# Editing a minibinder against phosphinothricin N-acetyltransferase

The starting design is a 65-residue minibinder that rests two helices and their connecting loop against phosphinothricin N-acetyltransferase from Bacillota. Every structure and binding outcome described here is a computed prediction, not a measurement.

Target sequence: MEEQKIIVRMADTRDAQEMLDIYEPYVKETAITFEYEPPALEEFSGRIKRTLERYPWLAAVDGERIAGYSYVSPFKDRAAYDWAVETTIYIRPIYKGQGIGRLLYGKLEAILKEQHILNLNACIAYPHPESIAFHEKMGYKTNAHFHKCGYKFDTWYDMIWMEKMLGEHPTQPVPILPVGEVDTDRILI

Starting design: SFKDMFSELFDEDDPEYEDQLEYFKDLYEMALEMARKDPYITEKQVENFYRQQIRLFVNDYLASR

Predicted structure:
């Protein structure tokens, strides 16, 4: 039996085309994302660059091929929300069911804990039992269900939010560290 | 039936057919159970969602072999 060697590393803009190749079919063919058109490469690269200013963007790599990626963004753009993020993950379809999502989220969460982030929120198309089951296994719980809130493919879709806490909320939280101030090499090795 | 829909999207003669049929059928049945508990979700919406997921998998699978 051939052993699969998936490693997780920090992504950068050189990975943009390959990750966009993963994302584009989800945009064009599914309601998993409510984006109507795939972003241009330059826009997608910009998203990666902007994210990396403060947050991790990780790629799971099988040899030279990216099998999936995951990143976070601010939950809301106000300082009171600094300790809360929205998580995003995309797995290439042929790599699903191989534990890659768990590997990506495990590394992502380890980095986020070092950044003093406390709240993780995932926005999930509904009904999407495999994504819901994955997030539940990772310790998330559903806390909101919005009905017919997204329109795509001549259809109204529901969406849910699932949340996870990385730790207890202290009376005085520690300020967030940008990802560049975390020893991510120690975590990703 | 679900098998009829699945066979519209994935070749019955492909060596992965039985494993993928079982995988997607399990997910589809779970989604139907979720829909039965939710007055805002119809069975047609579940069918449309799974046609999308199956097509996405098939296109990637065929491009990869």
């Amino acid at each position: 039996m051939e052993e699969q060697k998936i490693i997780v590393r920090m992504a950068d803009t050189r990975d943009a085309q390959e990750m966009l190749d993963i994302y584009e079919p989800y945009v064009k063919e599914t309601a998993i994302t409510f984006e109507y058109e795939p972003p241009a490469l330059e826009e997608f690269s910009g998203r990666i660059k902007r994210t990396l200013e403060r947050y991790p963007w990780l790629a799971a790599v099988d040899g030279e091929r990216i099998a999936g990626y995951s990143y976070v963004s601010p939950f809301k753009d106000r300082a009171a929300y600094d300790w809360a993020v929205e998580t995003t993950i995309y797995i290439r379809p042929i790599y699903k069911g191989q534990g890659i999502g768990r590997l990506l989220y495990g590394k992502l969460e380890a980095i986020l804990k070092e950044q003093h982030i406390l709240n993780l929120n995932a926005c999930i198309a509904y009904p999407h039992p495999e994504s819901i089951a994955f997030h539940e296994k990772m310790g998330y719980k559903t806390n909101a269900h919005f009905h017919k809130c997204g329109y795509k493919f001549d259809t109204w879709y529901d969406m849910i939010w699932m949340e996870k806490m990385l730790g207890e909320h202290p009376t005085q939280p520690v300020p967030i560290l940008p990802v560049g101030e975390v020893d991510t090499d120690r975590i990703l090795i | 039936s679900f098998k009829d829909m699945f066979s519209e999207l994935f070749d019955e003669d492909d060596p992965e057919y039985e494993d993928q049929l079982e995988y997607f059928k399990d997910l589809y049945e779970m989604a139907l159970e979720m829909a039965r508990k939710d007055p805002y979700i119809t069975e047609k919406q579940v069918e449309n969602f799974y046609r999308q997921q199956i097509r996405l998998f098939v296109n990637d699978y065929l491009a990869s072999r």

On the binder's second helix, Leu27, Met30, Ala31 and Met34 cover the target stretch from Tyr126 to Glu130. The loop sets Tyr40 against target His147, and Asp38 and Ile41 near target Asp158. Along the third helix, Phe49 and Leu56 make packing contacts, Gln52 forms hydrogen bonds, and Asp60 makes a salt bridge with target Arg92.

All edits are to the binder. Each variant is built on and compared with the working design, meaning the best one so far.

## 1. Gln45Thr/Phe57Trp

Gln45Thr/Phe57Trp scores above the starting design. On the third helix, Gln45 gives up a hydrogen bond to the backbone of target Trp156, and the shorter threonine packs against target Tyr157 instead. Trp57 meets target Pro93 as phenylalanine does, but with a broader ring system. Either edit could supply the gain, and both enter the working design.

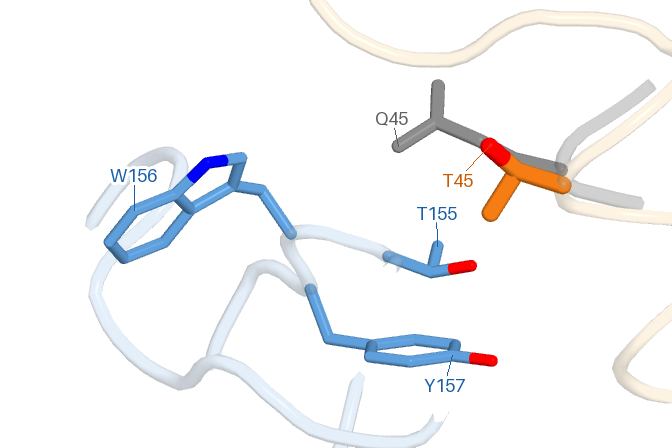
Gln45Thr beside target Thr155, Trp156 and Tyr157, with the old side chain gray, the new one orange and target residues blue. Here and below, any dashes link polar atoms that lie close in one sampled model; a bond that most other predictions lack is treated as absent in the text.

## 2. Met34Arg/Trp57Tyr

With Met34Arg/Trp57Tyr, the variant underperforms the working design in silico. Before the edits, Met34 on the second helix lies across target Tyr126, Pro127, Pro129 and Ile132, and Trp57 touches target Pro93. Afterward, the binder cannot be placed reliably. Charged arginine plausibly suits that largely nonpolar patch poorly, though the smaller ring at 57 may contribute.

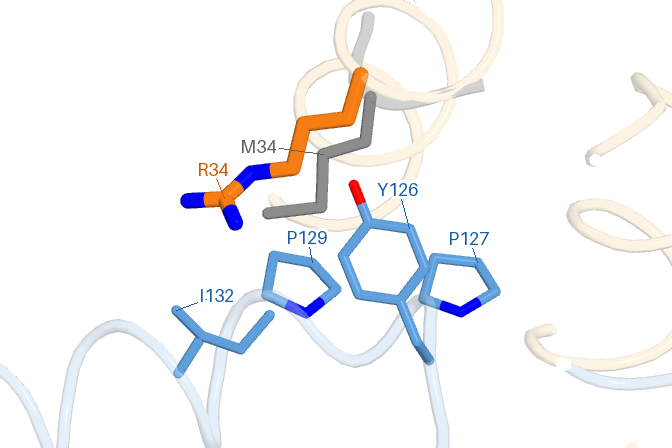
Met34Arg with target Tyr126, Pro127, Pro129 and Ile132.

## 3. Ala31Trp/Met34Ile

The Ala31Trp/Met34Ile variant is expected to be a weaker binder than the working design. Trp31 keeps alanine's contacts with target Pro127 and Pro129 and adds His128, while Ile34 falls short of target Ile132. Elsewhere, some contacts form and others vanish, including that of binder Tyr50 with target Pro129. The added bulk and branching may shift how the second helix sits.

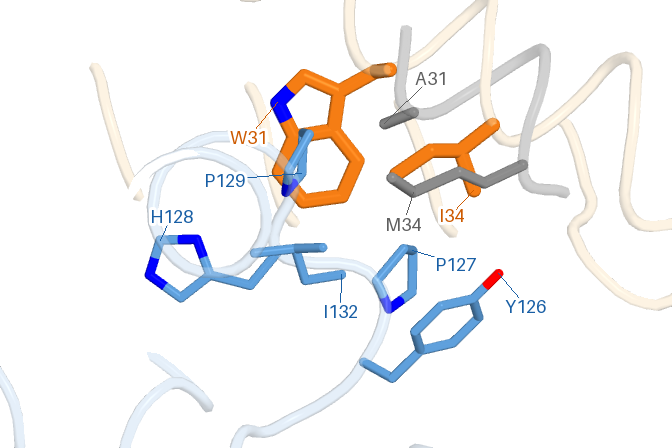
Ala31Trp/Met34Ile against target Tyr126, Pro127, His128, Pro129 and Ile132.

## 4. Asp60Lys/Tyr61Met

Asp60Lys/Tyr61Met scores far below the working design. Near the end of the third helix, Asp60 pairs with target Arg92 and hydrogen-bonds to the backbone of target Ile94, a residue that Tyr61 only grazes. The variant has no dependable placement. Charge reversal is the likelier cause, since lysine would face a positive arginine and cannot accept a hydrogen bond.

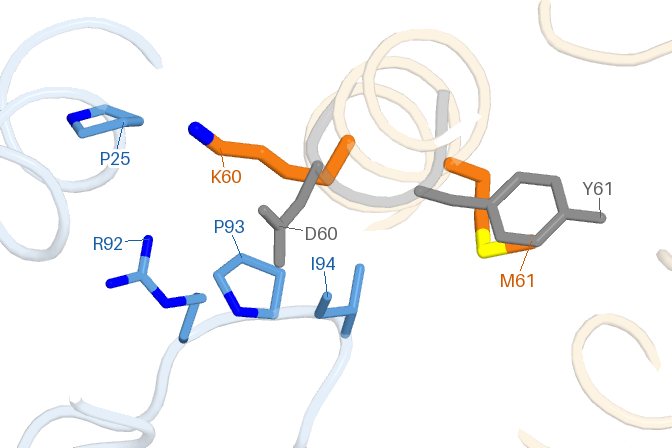
Asp60Lys/Tyr61Met near target Pro25, Arg92, Pro93 and Ile94.

## 5. Met34Ser/Tyr40Thr

In silico, Met34Ser/Tyr40Thr underperforms the working design. Ser34 holds none of methionine's contacts steadily. In the loop, Tyr40 lies against target His147 and Lys148, whereas threonine merely brushes His147 and Asp158. Binder Ile41 and Thr45 also lose packing. Both edits shrink a side chain, so lost surface coverage is a reasonable explanation.

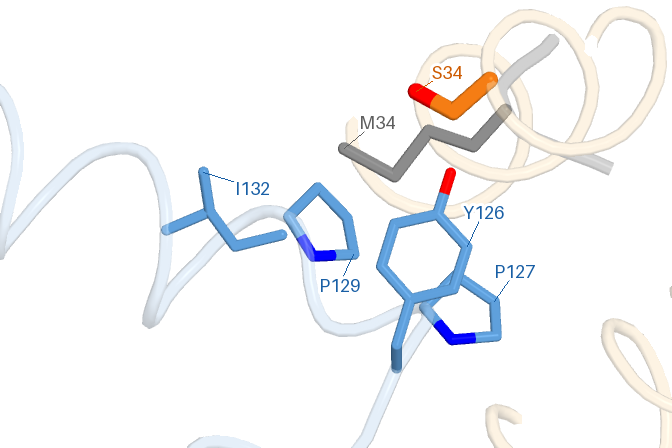
Met34Ser beside target Tyr126, Pro127, Pro129 and Ile132.

## 6. Leu27His/Ala31Phe

Leu27His/Ala31Phe is expected to give a weaker binder. In the working design, Leu27 rests on target Glu130, and Ala31 on target Pro127 and Pro129. The variant's position is too uncertain to assign new contacts. Together with variant 3, this suggests little room for an aromatic ring at 31, although neither variant isolates that edit.

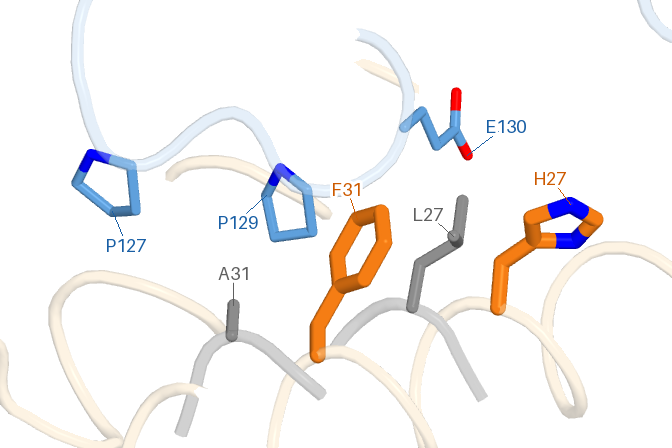
Leu27His/Ala31Phe with target Pro127, Pro129 and Glu130.

## 7. Phe49Leu/Asp60Pro

The pair Phe49Leu/Asp60Pro underperforms in silico by a wide margin. Phe49 ordinarily nestles against target Ile32, Pro127 and His128, but no trustworthy complex emerges for this variant. Leucine offers less surface to that patch. Proline removes the charge that pairs with target Arg92 and tends to disrupt helices, so either edit could be costly.

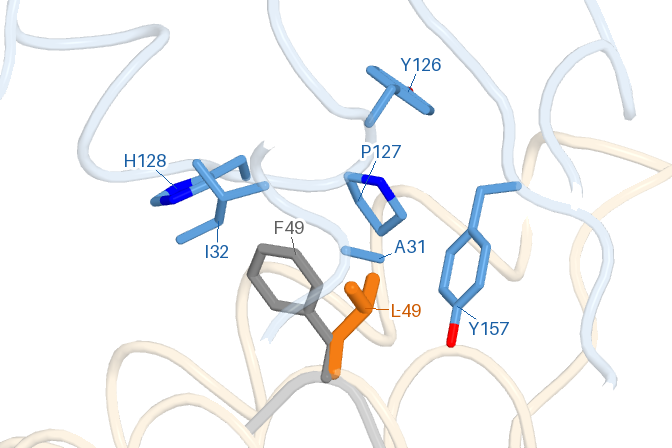
Phe49Leu among target Ala31, Ile32, Tyr126, Pro127, His128 and Tyr157.

## 8. Gln52His/Leu56Met

Carrying Gln52His/Leu56Met, the binder scores far below the working design. Midway along the third helix, Gln52 hydrogen-bonds to target Tyr157 and the backbone of target Ala31, while Leu56 fits among target Pro25, Tyr26, Thr30 and Pro93. The edited binder finds no convincing seat. Histidine may miss the amide's bonding geometry, and flexible methionine may fit less snugly than leucine.

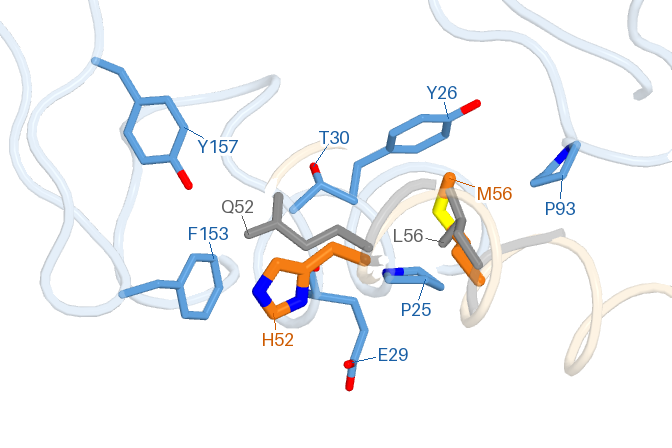
Gln52His/Leu56Met, laid onto the earlier design's pose, with target Pro25, Tyr26, Glu29, Thr30, Pro93, Phe153 and Tyr157.

## 9. Phe24Tyr/Ile41Val

Phe24Tyr/Ile41Val outperforms the working design in silico. Position 24, on the second helix, has no lasting target contact with either ring. In the loop, valine touches the same target residues as isoleucine: Tyr126, Pro127 and Asp158. Binder Gln53 gains a hydrogen bond to target His128, but the edited residues' own contacts do not explain the improvement. Both edits are carried forward.

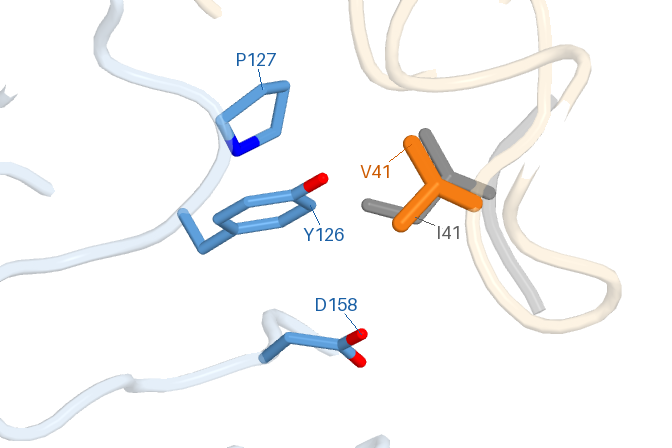
Ile41Val against target Tyr126, Pro127 and Asp158.

## 10. Asp38Ser/Gln53Ser

A weaker binder is expected from Asp38Ser/Gln53Ser. Asp38 hydrogen-bonds to target His145 but sits near the like charge of target Asp158. Neutral serine bonds to Asp158 instead, which looks chemically favorable. On the third helix, however, Ser53 loses glutamine's bond to target His128 and scarcely reaches target Ile32. That shortening may outweigh any benefit in the loop.

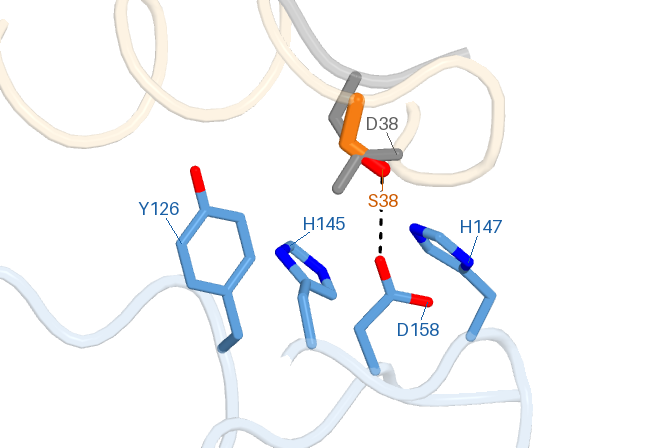
Asp38Ser with target Tyr126, His145, His147 and Asp158.

## 11. Asp38Tyr/Asn48His

Asp38Tyr/Asn48His scores far below the working design. Tyr38 trades aspartate's hydrogen bond for packing against target Tyr126, His145 and His147. On the third helix, His48 hydrogen-bonds to target Thr155, which asparagine only skims. Binder Gln53 loses its bond to target His128, yet the contacts do not account for so large a drop.

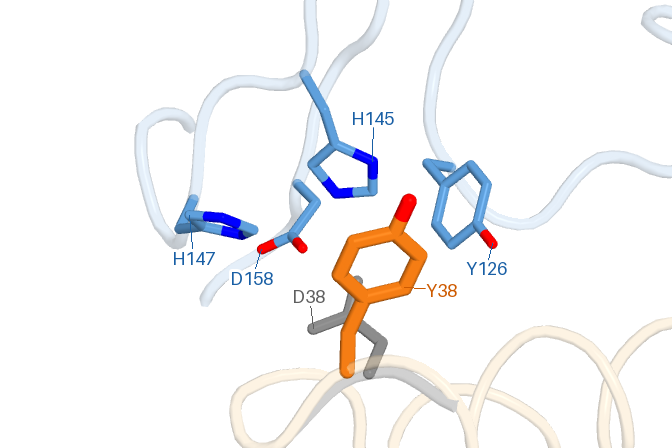
Asp38Tyr beside target Tyr126, His145, His147 and Asp158.

## 12. Val41Tyr/Asn59His

The variant with Val41Tyr/Asn59His underperforms in silico. Tyr41 retains valine's packing and adds a hydrogen bond to the backbone of target Tyr126. His59, on the third helix, gives up asparagine's bond to target Glu29. Binder Asp38 and Gln53 also lose their bonds to target histidines, and these losses together may exceed what the tyrosine adds.

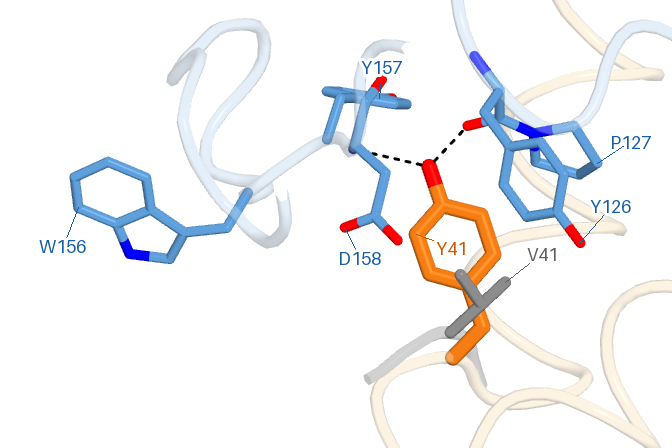
Val41Tyr near target Tyr126, Pro127, Trp156, Tyr157 and Asp158.

## 13. Asp38Ser/Gln52Asn

Asp38Ser/Gln52Asn is expected to be a much weaker binder than the working design. Ser38 again bonds to target Asp158. Asn52 keeps an amide but is one carbon shorter, and it bonds to the backbone of target Glu29 in place of target Ala31 and Tyr157. It also leaves target Phe153, while binder Leu56 loses target Thr30. As in variant 8, glutamine's reach and geometry appear to matter.

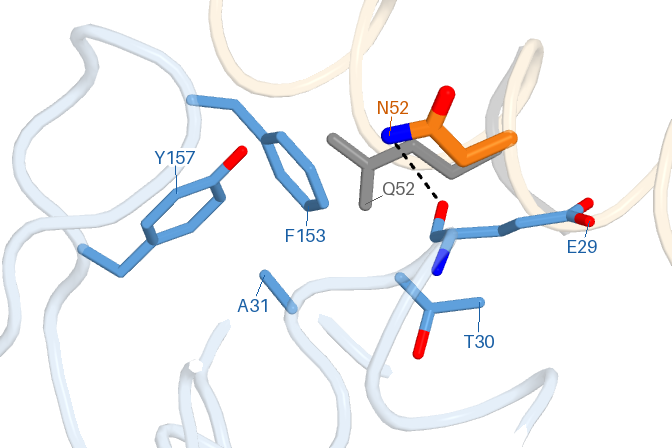
Gln52Asn among target Glu29, Thr30, Ala31, Phe153 and Tyr157.

## 14. Asp38Ser/Tyr50Met

Asp38Ser/Tyr50Met scores above the working design, and both edits are kept. Ser38 drops the bond to target His145 and replaces the like-charge encounter with a hydrogen bond to target Asp158. On the third helix, Met50 touches target Pro129 more lightly than tyrosine does, while binder Leu27 now packs there. Binder Met34 gains contact with target Ile132 and bonds through its own backbone to target Tyr126.

Variants 10 and 13 also carry Ser38, so the accompanying edit seems to decide the outcome, and serine's own contribution remains uncertain. Binder Gln53 loses its bond to target His128 here too, suggesting that this bond is dispensable.

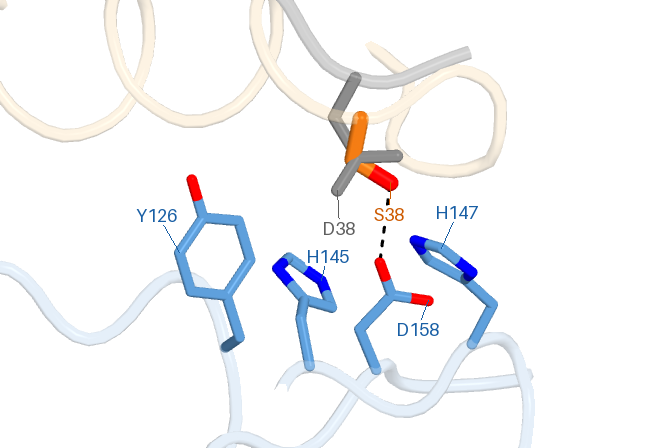
Asp38Ser shown with target Tyr126, His145, His147 and Asp158.

## 15. Ala31Thr/Lys37Phe

Against the updated working design, Ala31Thr/Lys37Phe underperforms in silico. Both second-helix positions keep their partners: Thr31 meets target Pro127 and Pro129, and Phe37, like lysine, just grazes target Tyr126. Nearby, binder Leu27 leaves target Pro129, Val41 leaves target Asp158, and Phe49 exchanges target Ala31 for Pro129. Even modest bulk at binder position 31 may disturb the fit, though Phe37 could share the blame.

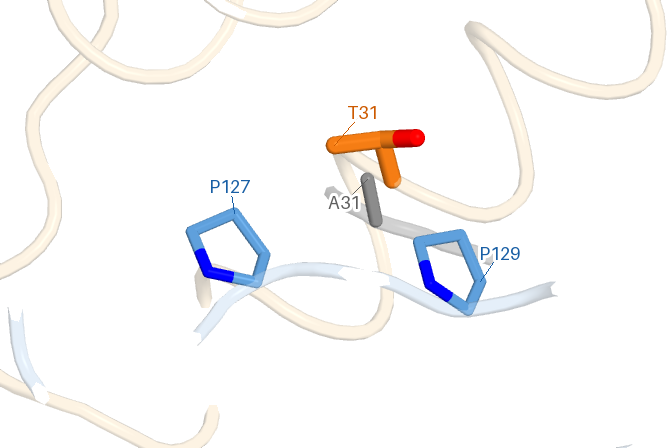
Ala31Thr against target Pro127 and Pro129.

## 16. Lys37Glu/Asp60Ile

With Lys37Glu/Asp60Ile, the variant scores far below the working design. Its placement on the target is unresolved. Lys37 has only a glancing contact with target Tyr126 to lose, whereas isoleucine at 60 can reproduce neither the salt bridge to target Arg92 nor the hydrogen bond to target Ile94. Losing Asp60 is the more probable cause, consistent with variants 4 and 7.

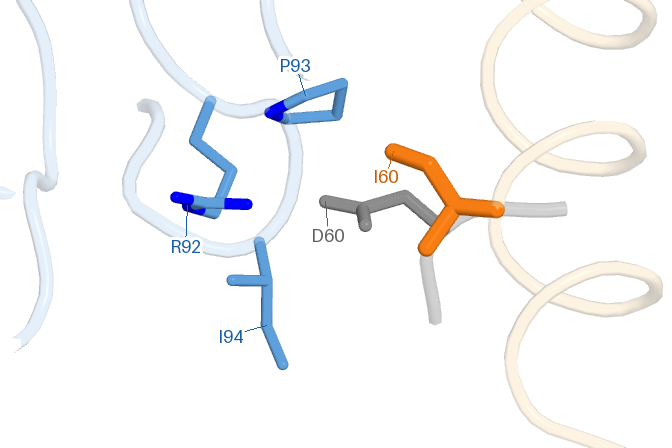
Asp60Ile beside target Arg92, Pro93 and Ile94.

## The final design

The best design is variant 14, which carries Phe24Tyr/Asp38Ser/Ile41Val/Gln45Thr/Tyr50Met/Phe57Trp. It scores far above the starting design, and its interface is predicted with confidence.

Final design: SFKDMFSELFDEDDPEYEDQLEYYKDLYEMALEMARKSPYVTEKTVENFMRQQIRLWVNDYLASR

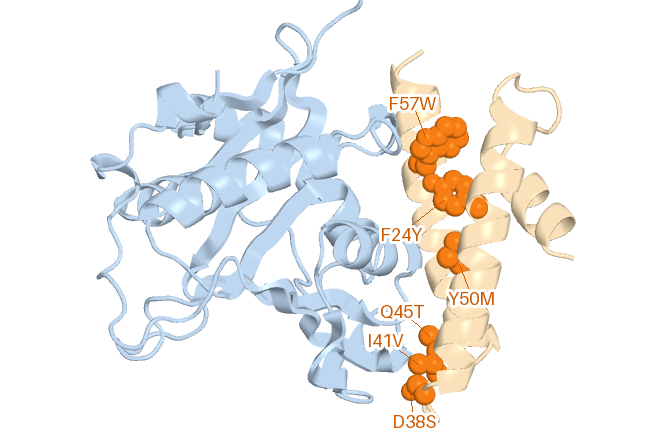
The whole final complex, with the target pale blue, the binder pale orange and side chains that differ from the start as orange spheres.

## What this target wants from a binder

Because the edits come in pairs, preferences at single positions are inferences. On the binder's third helix, the predictions favor two polar anchors: aspartate at 60, facing target Arg92 and the Ile94 backbone, and glutamine at 52, reaching target Tyr157 and the Ala31 backbone. Every variant that replaces either scores far below its working design. Binder Phe49 and Leu56 supply the surrounding nonpolar packing, with Thr45 and Trp57 alongside.

On the second helix, the predictions favor a small alanine at 31 against target Pro127 and Pro129, and a long, nonpolar methionine at 34 extending to target Ile132. In the loop, they are consistent with a small, neutral hydrogen-bond donor at 38 beside target Asp158, an aromatic ring at 40 and a compact hydrophobic residue at 41.

The predictions argue against enlarging 31, shortening or charging 34, placing tyrosine at 38 or 41, trimming 53 to serine and, above all, replacing Gln52 or Asp60.